Side-chain replacements in a nanobody directed at a bacterial DUF2283 protein

A glutamate on a strand of the target, a bacterial DUF2283 domain-containing protein, meets four consecutive residues of the starting nanobody's CDR3 loop. All structures and binding outcomes here are computational predictions, not measurements.

Target sequence: MTPTVKYRSEDNAAYIRLSQQKIVDSAEVAPDVVFDYDAEGRIVGIELLDARRQLSPELLVEAA

Starting binder: EVQLVESGGGVVQPGGSLRLSCAASGFTFSDRVMYWYRQAAGIERELIAAILPDGDAEYVDSVKGRFTISRDNSENTMYLQMNSLRAEDTGLYYCARDPRIFNYSPFRRTSGSWGQGTLVTVSS

The predicted pose of the binder on its target:
């Protein structure tokens, strides 16, 4: 699948989705950065908290 | 602004019951996973229970069968019914909201601001 980015401005959070597999585990790998994993240990997606600090304004407008 | 206000703590005998409340404001309560934590003196905060938006609940083993977490989305309030209380349940009880928006993980650490908590004392 093609990666997608979703952004919720009211929550200042974004999600980068990399696969359609089920999420079975998660880890906060850095402050405000959470990786979600499938059963094979592969990354399903990345949640960015405080997204306005971490992503360009241009991307956030497009993803909204 | 996000506010979480805990209440309902008190002094109770072993085997007794208390019901804690967490009043929430400043966010869409019905969409969020919510947590109860507790902290005894000199110990780190311990996650004890979680409740999903649909009302599904998860508990650590030490409280399972004795505590029941619930929510009333129309009142923006979460509850913790504590039964069969023991001396080791003594501590400050805090509610917290999951900071995640697009997904959640059971018993994920919740960071951010903490309220004052509500004190539960189980005295023999």
């Amino acid at each position: 699948m093609t990666p997608t980015v979703k952004y919720r401005s009211e929550d200042n959070a974004a999600y980068i989705r990399l696969s359609q597999q089920k999420i079975v585990d998660s880890a906060e790998v850095a402050p405000d950065v959470v990786f979600d994993y499938d059963a094979e240990g592969r990354i399903v997606g990345i949640e960015l908290l405080d997204a306005r600090r971490q992503l360009s304004p241009e991307l956030l407008v497009e993803a909204a | 602004e996000v506010q979480l206000v805990e209440s309902g703590g008190g002094v109770v005998q072993p085997g007794g019951s208390l019901r804690l409340s967490c009043a929430a404001s400043g966010f869409t309560f019905s969409d969020r996973v919510m947590y109860w934590y507790r902290q005894a003196a000199g110990i780190e905060r311990e996650l004890i229970a979680a409740i999903l938006p649909d009302g599904d609940a998860e508990y650590v083993d030490s409280v399972k069968g004795r505590f029941t977490i619930s929510r009333d989305n129309s009142e923006n309030t979460m509850y913790l019914q504590m039964n069969s209380l023991r001396a080791e349940d003594t501590g400050l009880y805090y509610c917290a909201r999951d900071p995640r928006i697009f997904n959640y993980s059971p018993f994920r650490r919740t960071s951010g601001s903490w309220g004052q908590g509500t004190l539960v004392t189980v005295s023999s």

Numbering runs sequentially along each chain and follows no antibody scheme. The glutamate, target Glu47, forms a salt bridge with binder Arg100 and backbone hydrogen bonds with binder Ile101, Phe102 and Asn103. Each mutant is made from, and compared with, the best binder so far, called the incumbent.

(1) Following three CDR3 replacements, lysine in place of Arg100, serine in place of Phe102 and tyrosine in place of Arg109, predicted binding is severely impaired. In the incumbent, Arg100 pairs with target Asp36 and Glu47, Phe102 lies against target residues 6–8 and 13–15, and Arg109 pairs with target Glu28. The mutant cannot be placed reliably, and any of the three changes could be responsible.

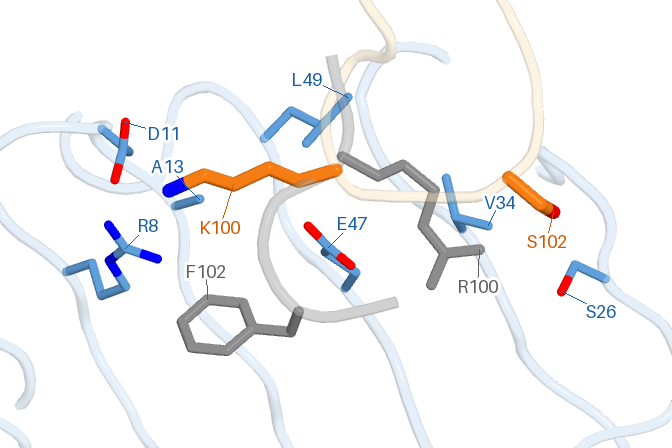
Serine in place of Phe102 and lysine in place of Arg100, overlaid on the earlier pose near target Arg8, Ala13 and Glu47, with old side chains gray, new ones orange and target residues blue. Only one of the repeated predictions is pictured each time, with dashes for its possible hydrogen bonds; a bond that most other predictions lack is treated as absent in the text.

(2) The mutant with leucine in place of Phe102 and tyrosine in place of Arg109 is a predicted regression from the incumbent. Its pose is uncertain. Leucine is hydrophobic but may cover the target strands less well than a flat ring, and tyrosine lacks the charge that pairs with target Glu28.

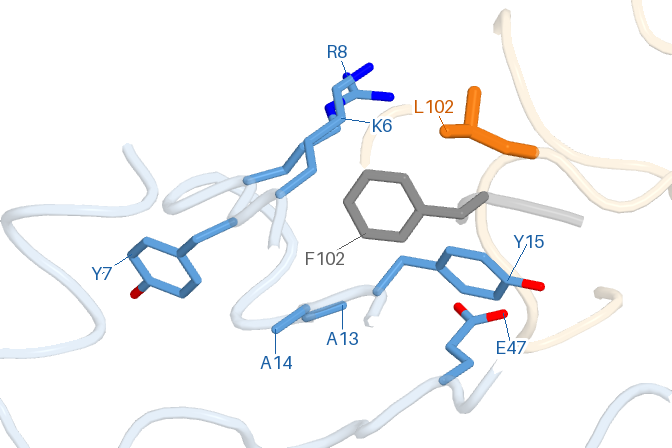
Leucine in place of Phe102, beside target Lys6, Arg8, Ala13 and Tyr15.

(3) Introducing glutamine in place of Asp31 in CDR1 and tyrosine in place of Ser105 in CDR3 decreases predicted affinity. Asp31 only grazes target Arg8, while Ser105 hydrogen-bonds to target Ser26. A bulky ring may fit poorly there, but no dependable pose is available to confirm this.

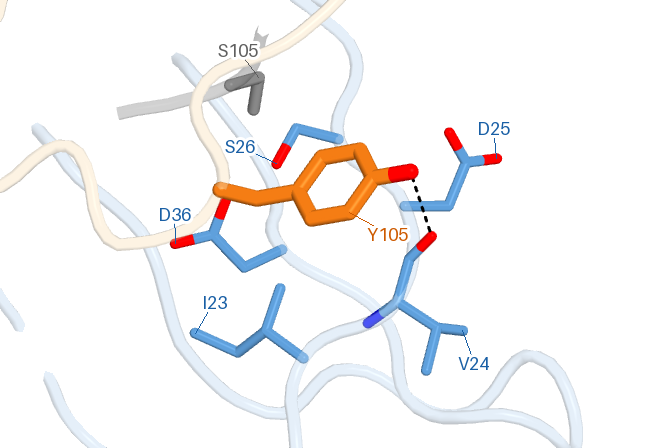
Tyrosine in place of Ser105, beside target Ile23, Val24, Asp25 and Ser26.

(4) With alanine in place of Ile101, predicted binding rises, and this mutant becomes the incumbent. Isoleucine rests against target Arg8, Asp11 and Ala13. Alanine keeps the Asp11 contact and the backbone bond to target Glu47, and adds one to Arg8. Binder Thr28 gains hydrogen bonds to target Asp11, although Phe102 loses target Tyr7 and Asn103 loses target Asp36. The smaller side chain probably lets the loop settle more favorably.

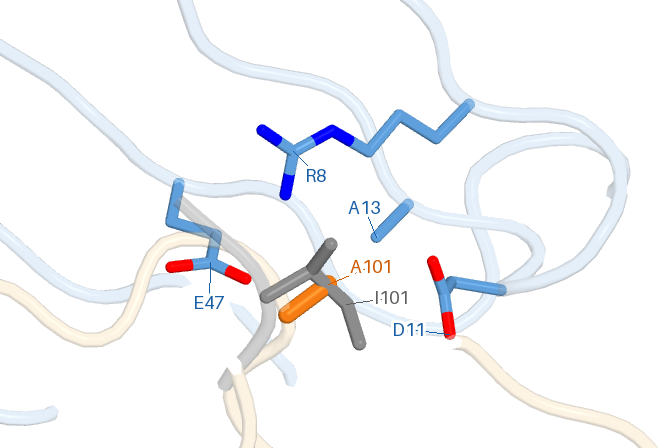
Alanine in place of Ile101, among target Arg8, Asp11, Ala13 and Glu47.

(5) Owing to tyrosine in place of Arg32 in CDR1, the modelled complex weakens greatly. Arginine forms a salt bridge with target Asp11, which a neutral ring cannot reproduce, and no reliable pose emerges. This incumbent appears to depend on that charge pair.

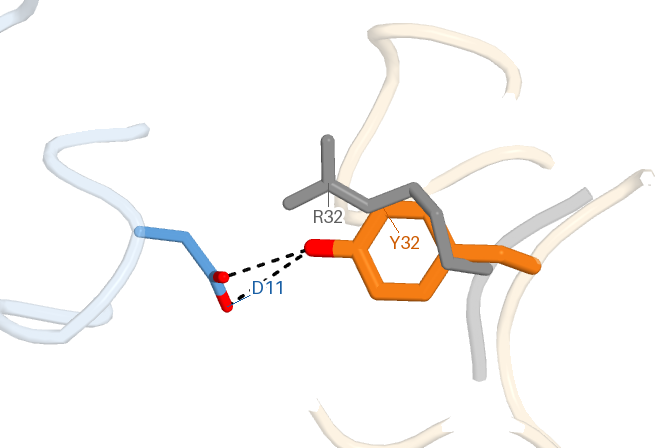
Tyrosine in place of Arg32, beside target Asp11.

(6) Following the introduction of asparagine in place of Gly26 in CDR1, predicted binding is impaired. Glycine lies at the fringe of target Glu10, whereas asparagine makes no lasting contact, and binder Thr28 loses its hydrogen bonds to target Asp11. Glycine's backbone freedom may help position this stretch of the loop.

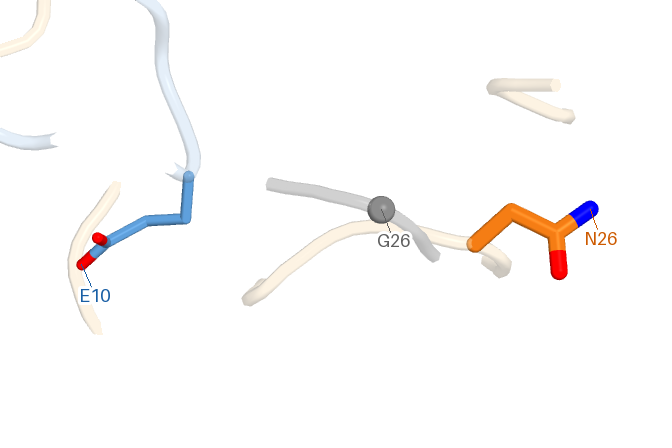
Asparagine in place of Gly26, near target Glu10.

(7) The mutant with methionine in place of Pro99 and leucine in place of Ala101, both in CDR3, is a large predicted regression. Proline only brushes target Leu49, while alanine makes backbone bonds to target Arg8 and Glu47. Leucine may crowd that close approach, or the loop may miss proline's rigidity; the mutant's placement is too uncertain to tell.

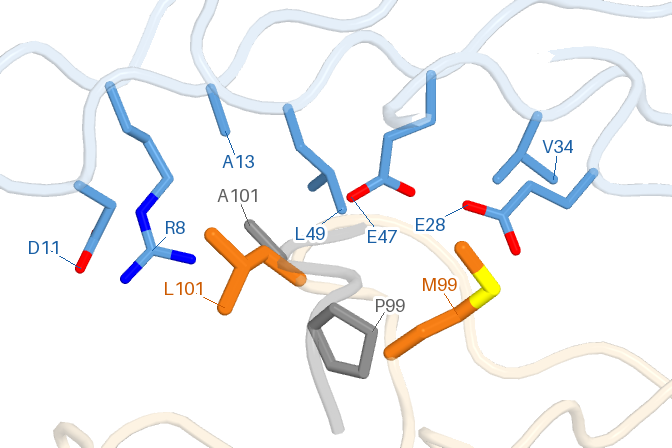
Leucine in place of Ala101 and methionine in place of Pro99, near target Arg8, Asp11, Glu47 and Leu49.

(8) Introducing glutamate in place of Arg100 and isoleucine in place of Phe102 sharply decreases predicted affinity. No trustworthy pose results. Glutamate would bring negative charge toward target Asp36 and Glu47, arginine's former partners, and branched isoleucine may fit poorly where the ring meets target Ala13 and Tyr15.

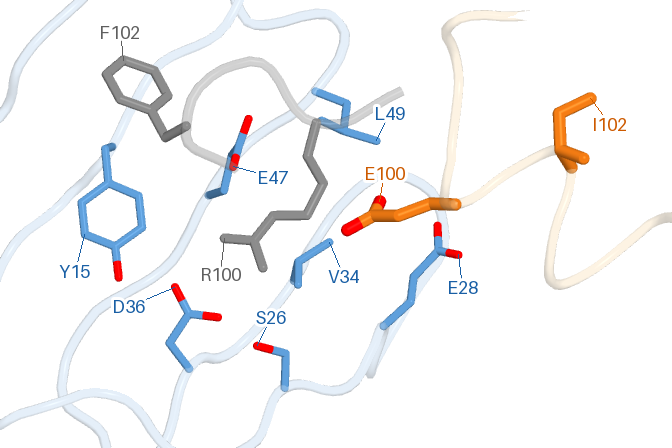
Isoleucine in place of Phe102 and glutamate in place of Arg100, overlaid on the earlier pose near target Tyr15, Asp36 and Glu47.

(9) With lysine in place of Phe27 in CDR1, predicted binding falls. A backbone hydrogen bond to target Glu10 fades to a marginal contact, binder Thr28 releases target Asp11, and binder Asp31 loses a salt bridge with target Arg8. Although binder Asn103 regains target Asp36, the losses suggest that phenylalanine supports the shape of CDR1.

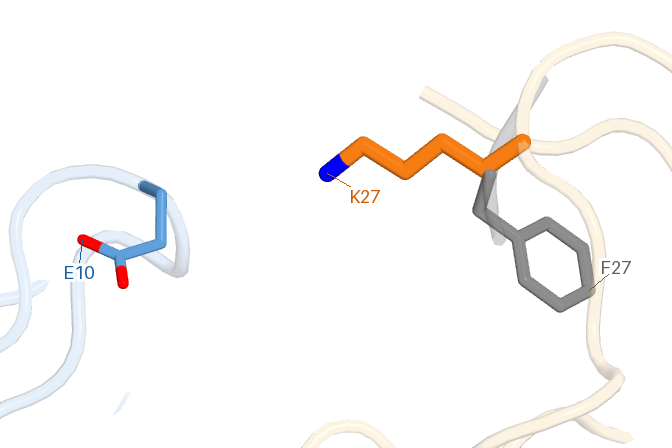
Lysine in place of Phe27 near target Glu10, with the old binder overlaid on the new pose.

(10) Owing to tyrosine in place of Arg32, lysine in place of Pro99 and leucine in place of Ser105, the modelled complex strengthens, and all three are carried forward. Lys99 pairs with target Glu28 and lies along target Leu49. Leu105 covers target Ile23, Val24 and Asp25, where serine only skimmed Ser26. Tyr32 trades the salt bridge with target Asp11 for a hydrogen bond and packing. Elsewhere, binder Arg108 gains a salt bridge with target Asp25, Thr28 loses its bonds to target Asp11, and Asp31 exchanges target Arg8 for the like-charged Asp11. Tyrosine alone fares badly in mutant 5, so the new CDR3 contacts may be what makes it acceptable.

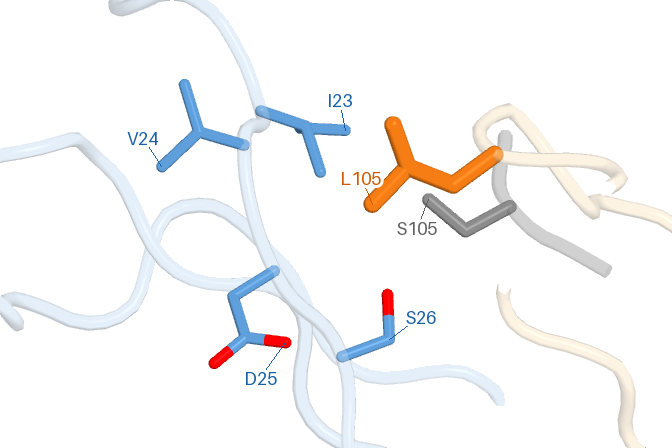
Leucine in place of Ser105, beside target Ile23, Val24, Asp25 and Ser26.

(11) Following three CDR3 replacements, serine in place of Asp98, valine in place of Ala101 and glycine in place of Leu105, predicted binding is severely impaired. Glycine gives up the packing across target residues 23–25. Valine restores isoleucine's contacts and loses the backbone bond to target Arg8, while binder Asp31 and Tyr32 stop packing against target Asp11. Position 98 has no stable target contact with either side chain.

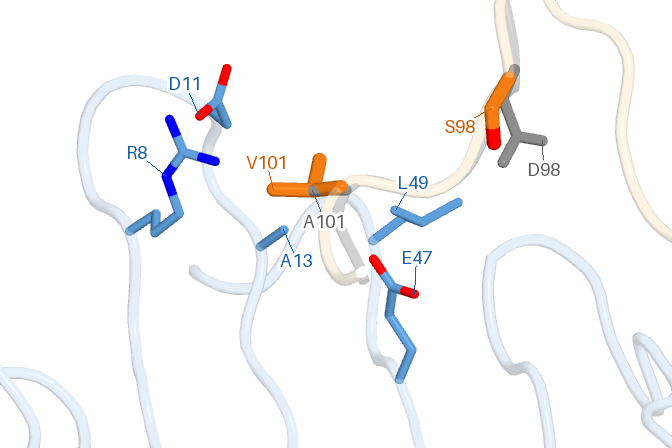
Valine in place of Ala101 and serine in place of Asp98, with target Arg8, Asp11, Ala13 and Glu47.

(12) The mutant with tyrosine in place of Ala101 and glutamine in place of Phe102 is predicted to fall far behind the incumbent. Its pose is unresolved. Tyrosine may be too large for alanine's position beside target Arg8 and Asp11, and polar glutamine is probably a poor substitute for a ring that touches six target residues.

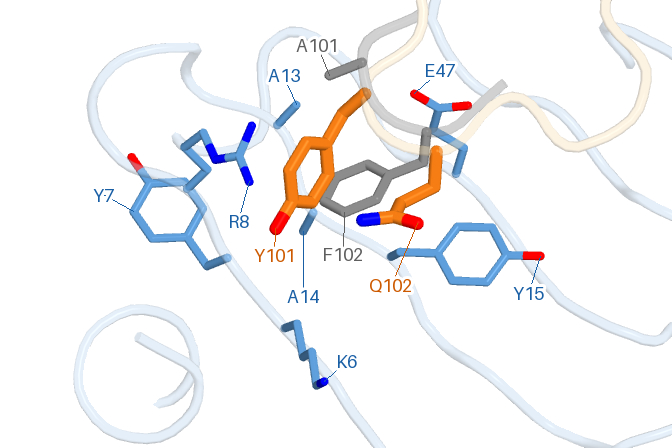
Glutamine in place of Phe102 and tyrosine in place of Ala101, near target Arg8, Ala13, Tyr15 and Glu47.

(13) Introducing phenylalanine in place of Tyr32, tyrosine in place of Phe102 and isoleucine in place of Leu105 greatly decreases predicted affinity. Each conservative change gives something up: Phe32 cannot hydrogen-bond to target Asp11, Tyr102 loses target Lys6, and Ile105 keeps target Ile23 but not Val24 or Asp25. Their separate costs are unknown.

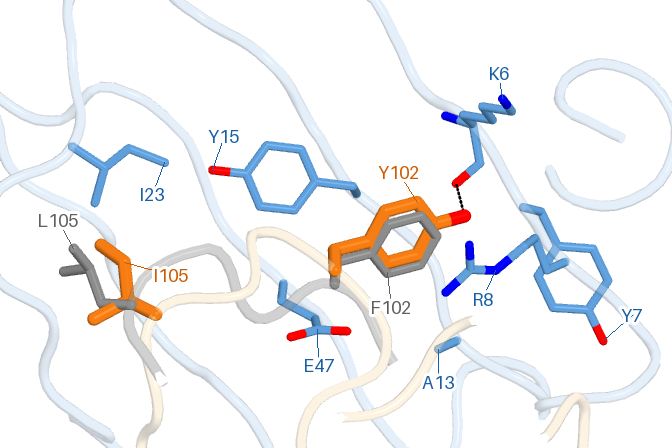
Tyrosine in place of Phe102 and isoleucine in place of Leu105, near target Lys6, Tyr15, Ile23 and Glu47.

(14) With serine in place of Ala101 and glutamine in place of Arg108 in CDR3, predicted binding rises, making this mutant the incumbent. Serine keeps alanine's backbone bonds and adds hydrogen bonds to target Arg8 and Asp11, and binder Asp31 now rests against Arg8 too. Glutamine forfeits the salt bridge with target Asp25. The small hydroxyl group is a plausible source of the gain, but neither replacement is tested alone.

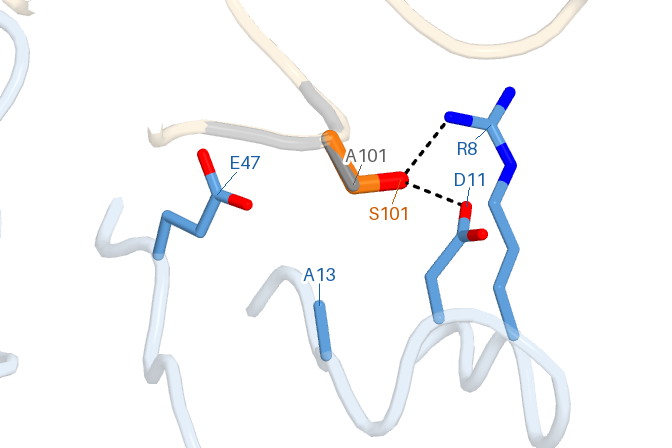
Serine in place of Ala101, among target Arg8, Asp11, Ala13 and Glu47.

(15) Owing to serine in place of Lys99, lysine in place of Phe102 and lysine in place of Gln108, the modelled complex weakens greatly. No credible pose is found. Serine cannot keep the salt bridge with target Glu28, and Lys102 would set a charge against target Ala13 and Ala14. Gln108 has little contact to lose.

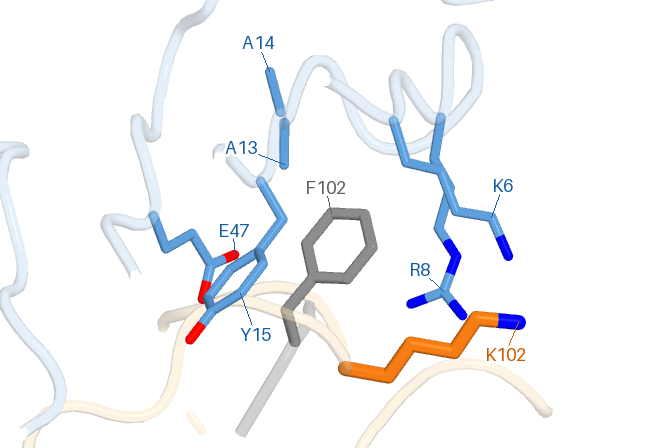
Lysine in place of Phe102, overlaid on the earlier pose near target Lys6, Arg8, Ala13 and Tyr15.

(16) Following the introduction of leucine in place of both Ser101 and Phe102, predicted binding is severely impaired. The changes remove the hydroxyl that bonds to target Arg8 and Asp11 and the ring that meets target Tyr15. The new geometry is uncertain, but hydrophobicity alone seems insufficient here.

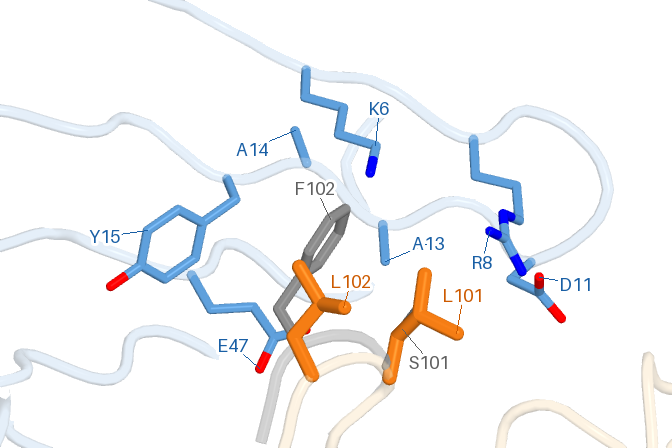
Leucine in place of both Ser101 and Phe102, near target Arg8, Asp11, Tyr15 and Glu47.

(17) The mutant with lysine in place of Asp31 and valine in place of Phe102 is a large predicted regression. Lys31 turns a like-charge contact with target Asp11 into a salt bridge, and binder Lys99 gains another with target Asp32. Valine, however, scarcely reaches target Arg8 and Glu47, and binder Tyr32, Arg100 and Ser101 each lose a contact. The added charge pairs apparently cannot offset the lost aromatic packing.

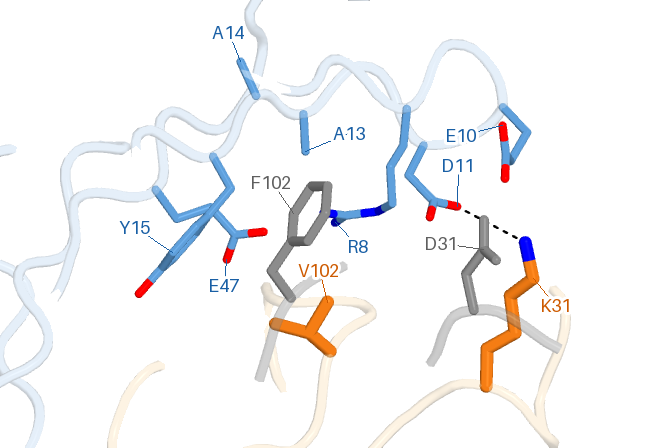
Valine in place of Phe102 and lysine in place of Asp31, near target Arg8, Asp11, Tyr15 and Glu47.

(18) Introducing arginine in place of Gln108, proline in place of Arg109 and proline in place of Ser111 increases predicted affinity, and these CDR3 replacements are kept. Arg108 restores the salt bridge with target Asp25, although binder Arg100 loses its hydrogen bond to target Ser26. Positions 109 and 111 make no persistent target contact before or after. The prolines might stiffen the loop, but the contacts do not reveal their contribution.

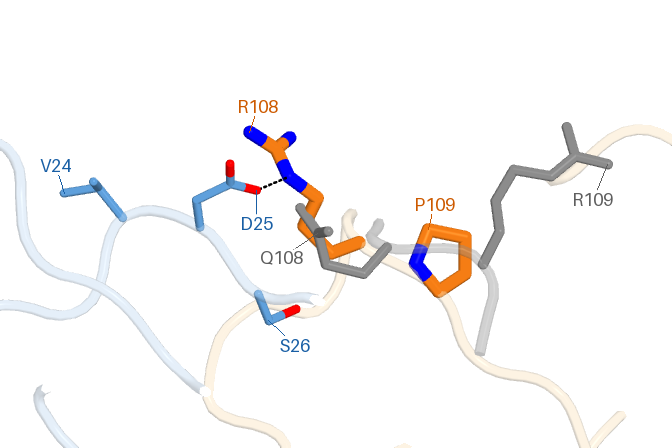
Arginine in place of Gln108 and proline in place of Arg109, with target Val24, Asp25 and Ser26.

Mutant 18 is the best design overall, with far better predicted binding than the starting nanobody.

Final binder: EVQLVESGGGVVQPGGSLRLSCAASGFTFSDYVMYWYRQAAGIERELIAAILPDGDAEYVDSVKGRFTISRDNSENTMYLQMNSLRAEDTGLYYCARDKRSFNYLPFRPTPGSWGQGTLVTVSS

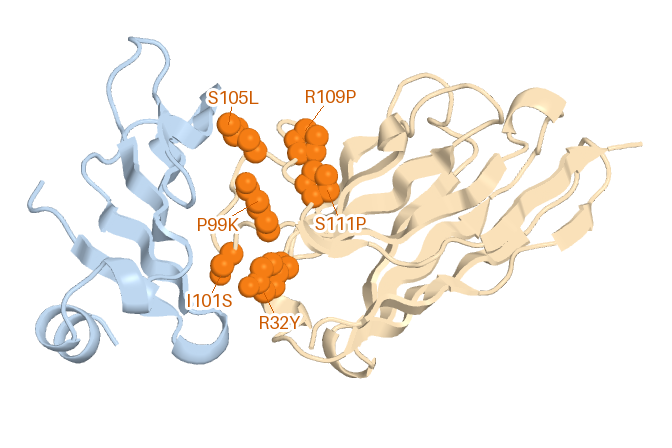
The whole final complex, with the target pale blue, the binder pale orange and side chains that differ from the start as orange spheres.

The predictions favor an interface carried by CDR3. At its center, binder Arg100 pairs with target Asp36 and Glu47, a small residue at 101 (serine in the best design) bonds to target Arg8 and Asp11, and Phe102 spreads over target Lys6, Arg8 and residues 13–15. Around this core, binder Lys99 and Arg108 supply positive charge to target Glu28 and Asp25, while Tyr104 and Leu105 cover the surface around target Ile23. In CDR1, position 32 engages target Asp11, through arginine or, alongside Lys99 and Leu105, through tyrosine.

The predictions disfavor bulky side chains at binder position 101, loss of Arg100, glycine or isoleucine in place of Leu105, and the replacements tried at Gly26 and Phe27. Every mutant lacking Phe102 also falls behind. Apart from positions 26, 27, 32 and 101, these preferences are inferred from contacts and combined replacements, so they are best treated as features that work together.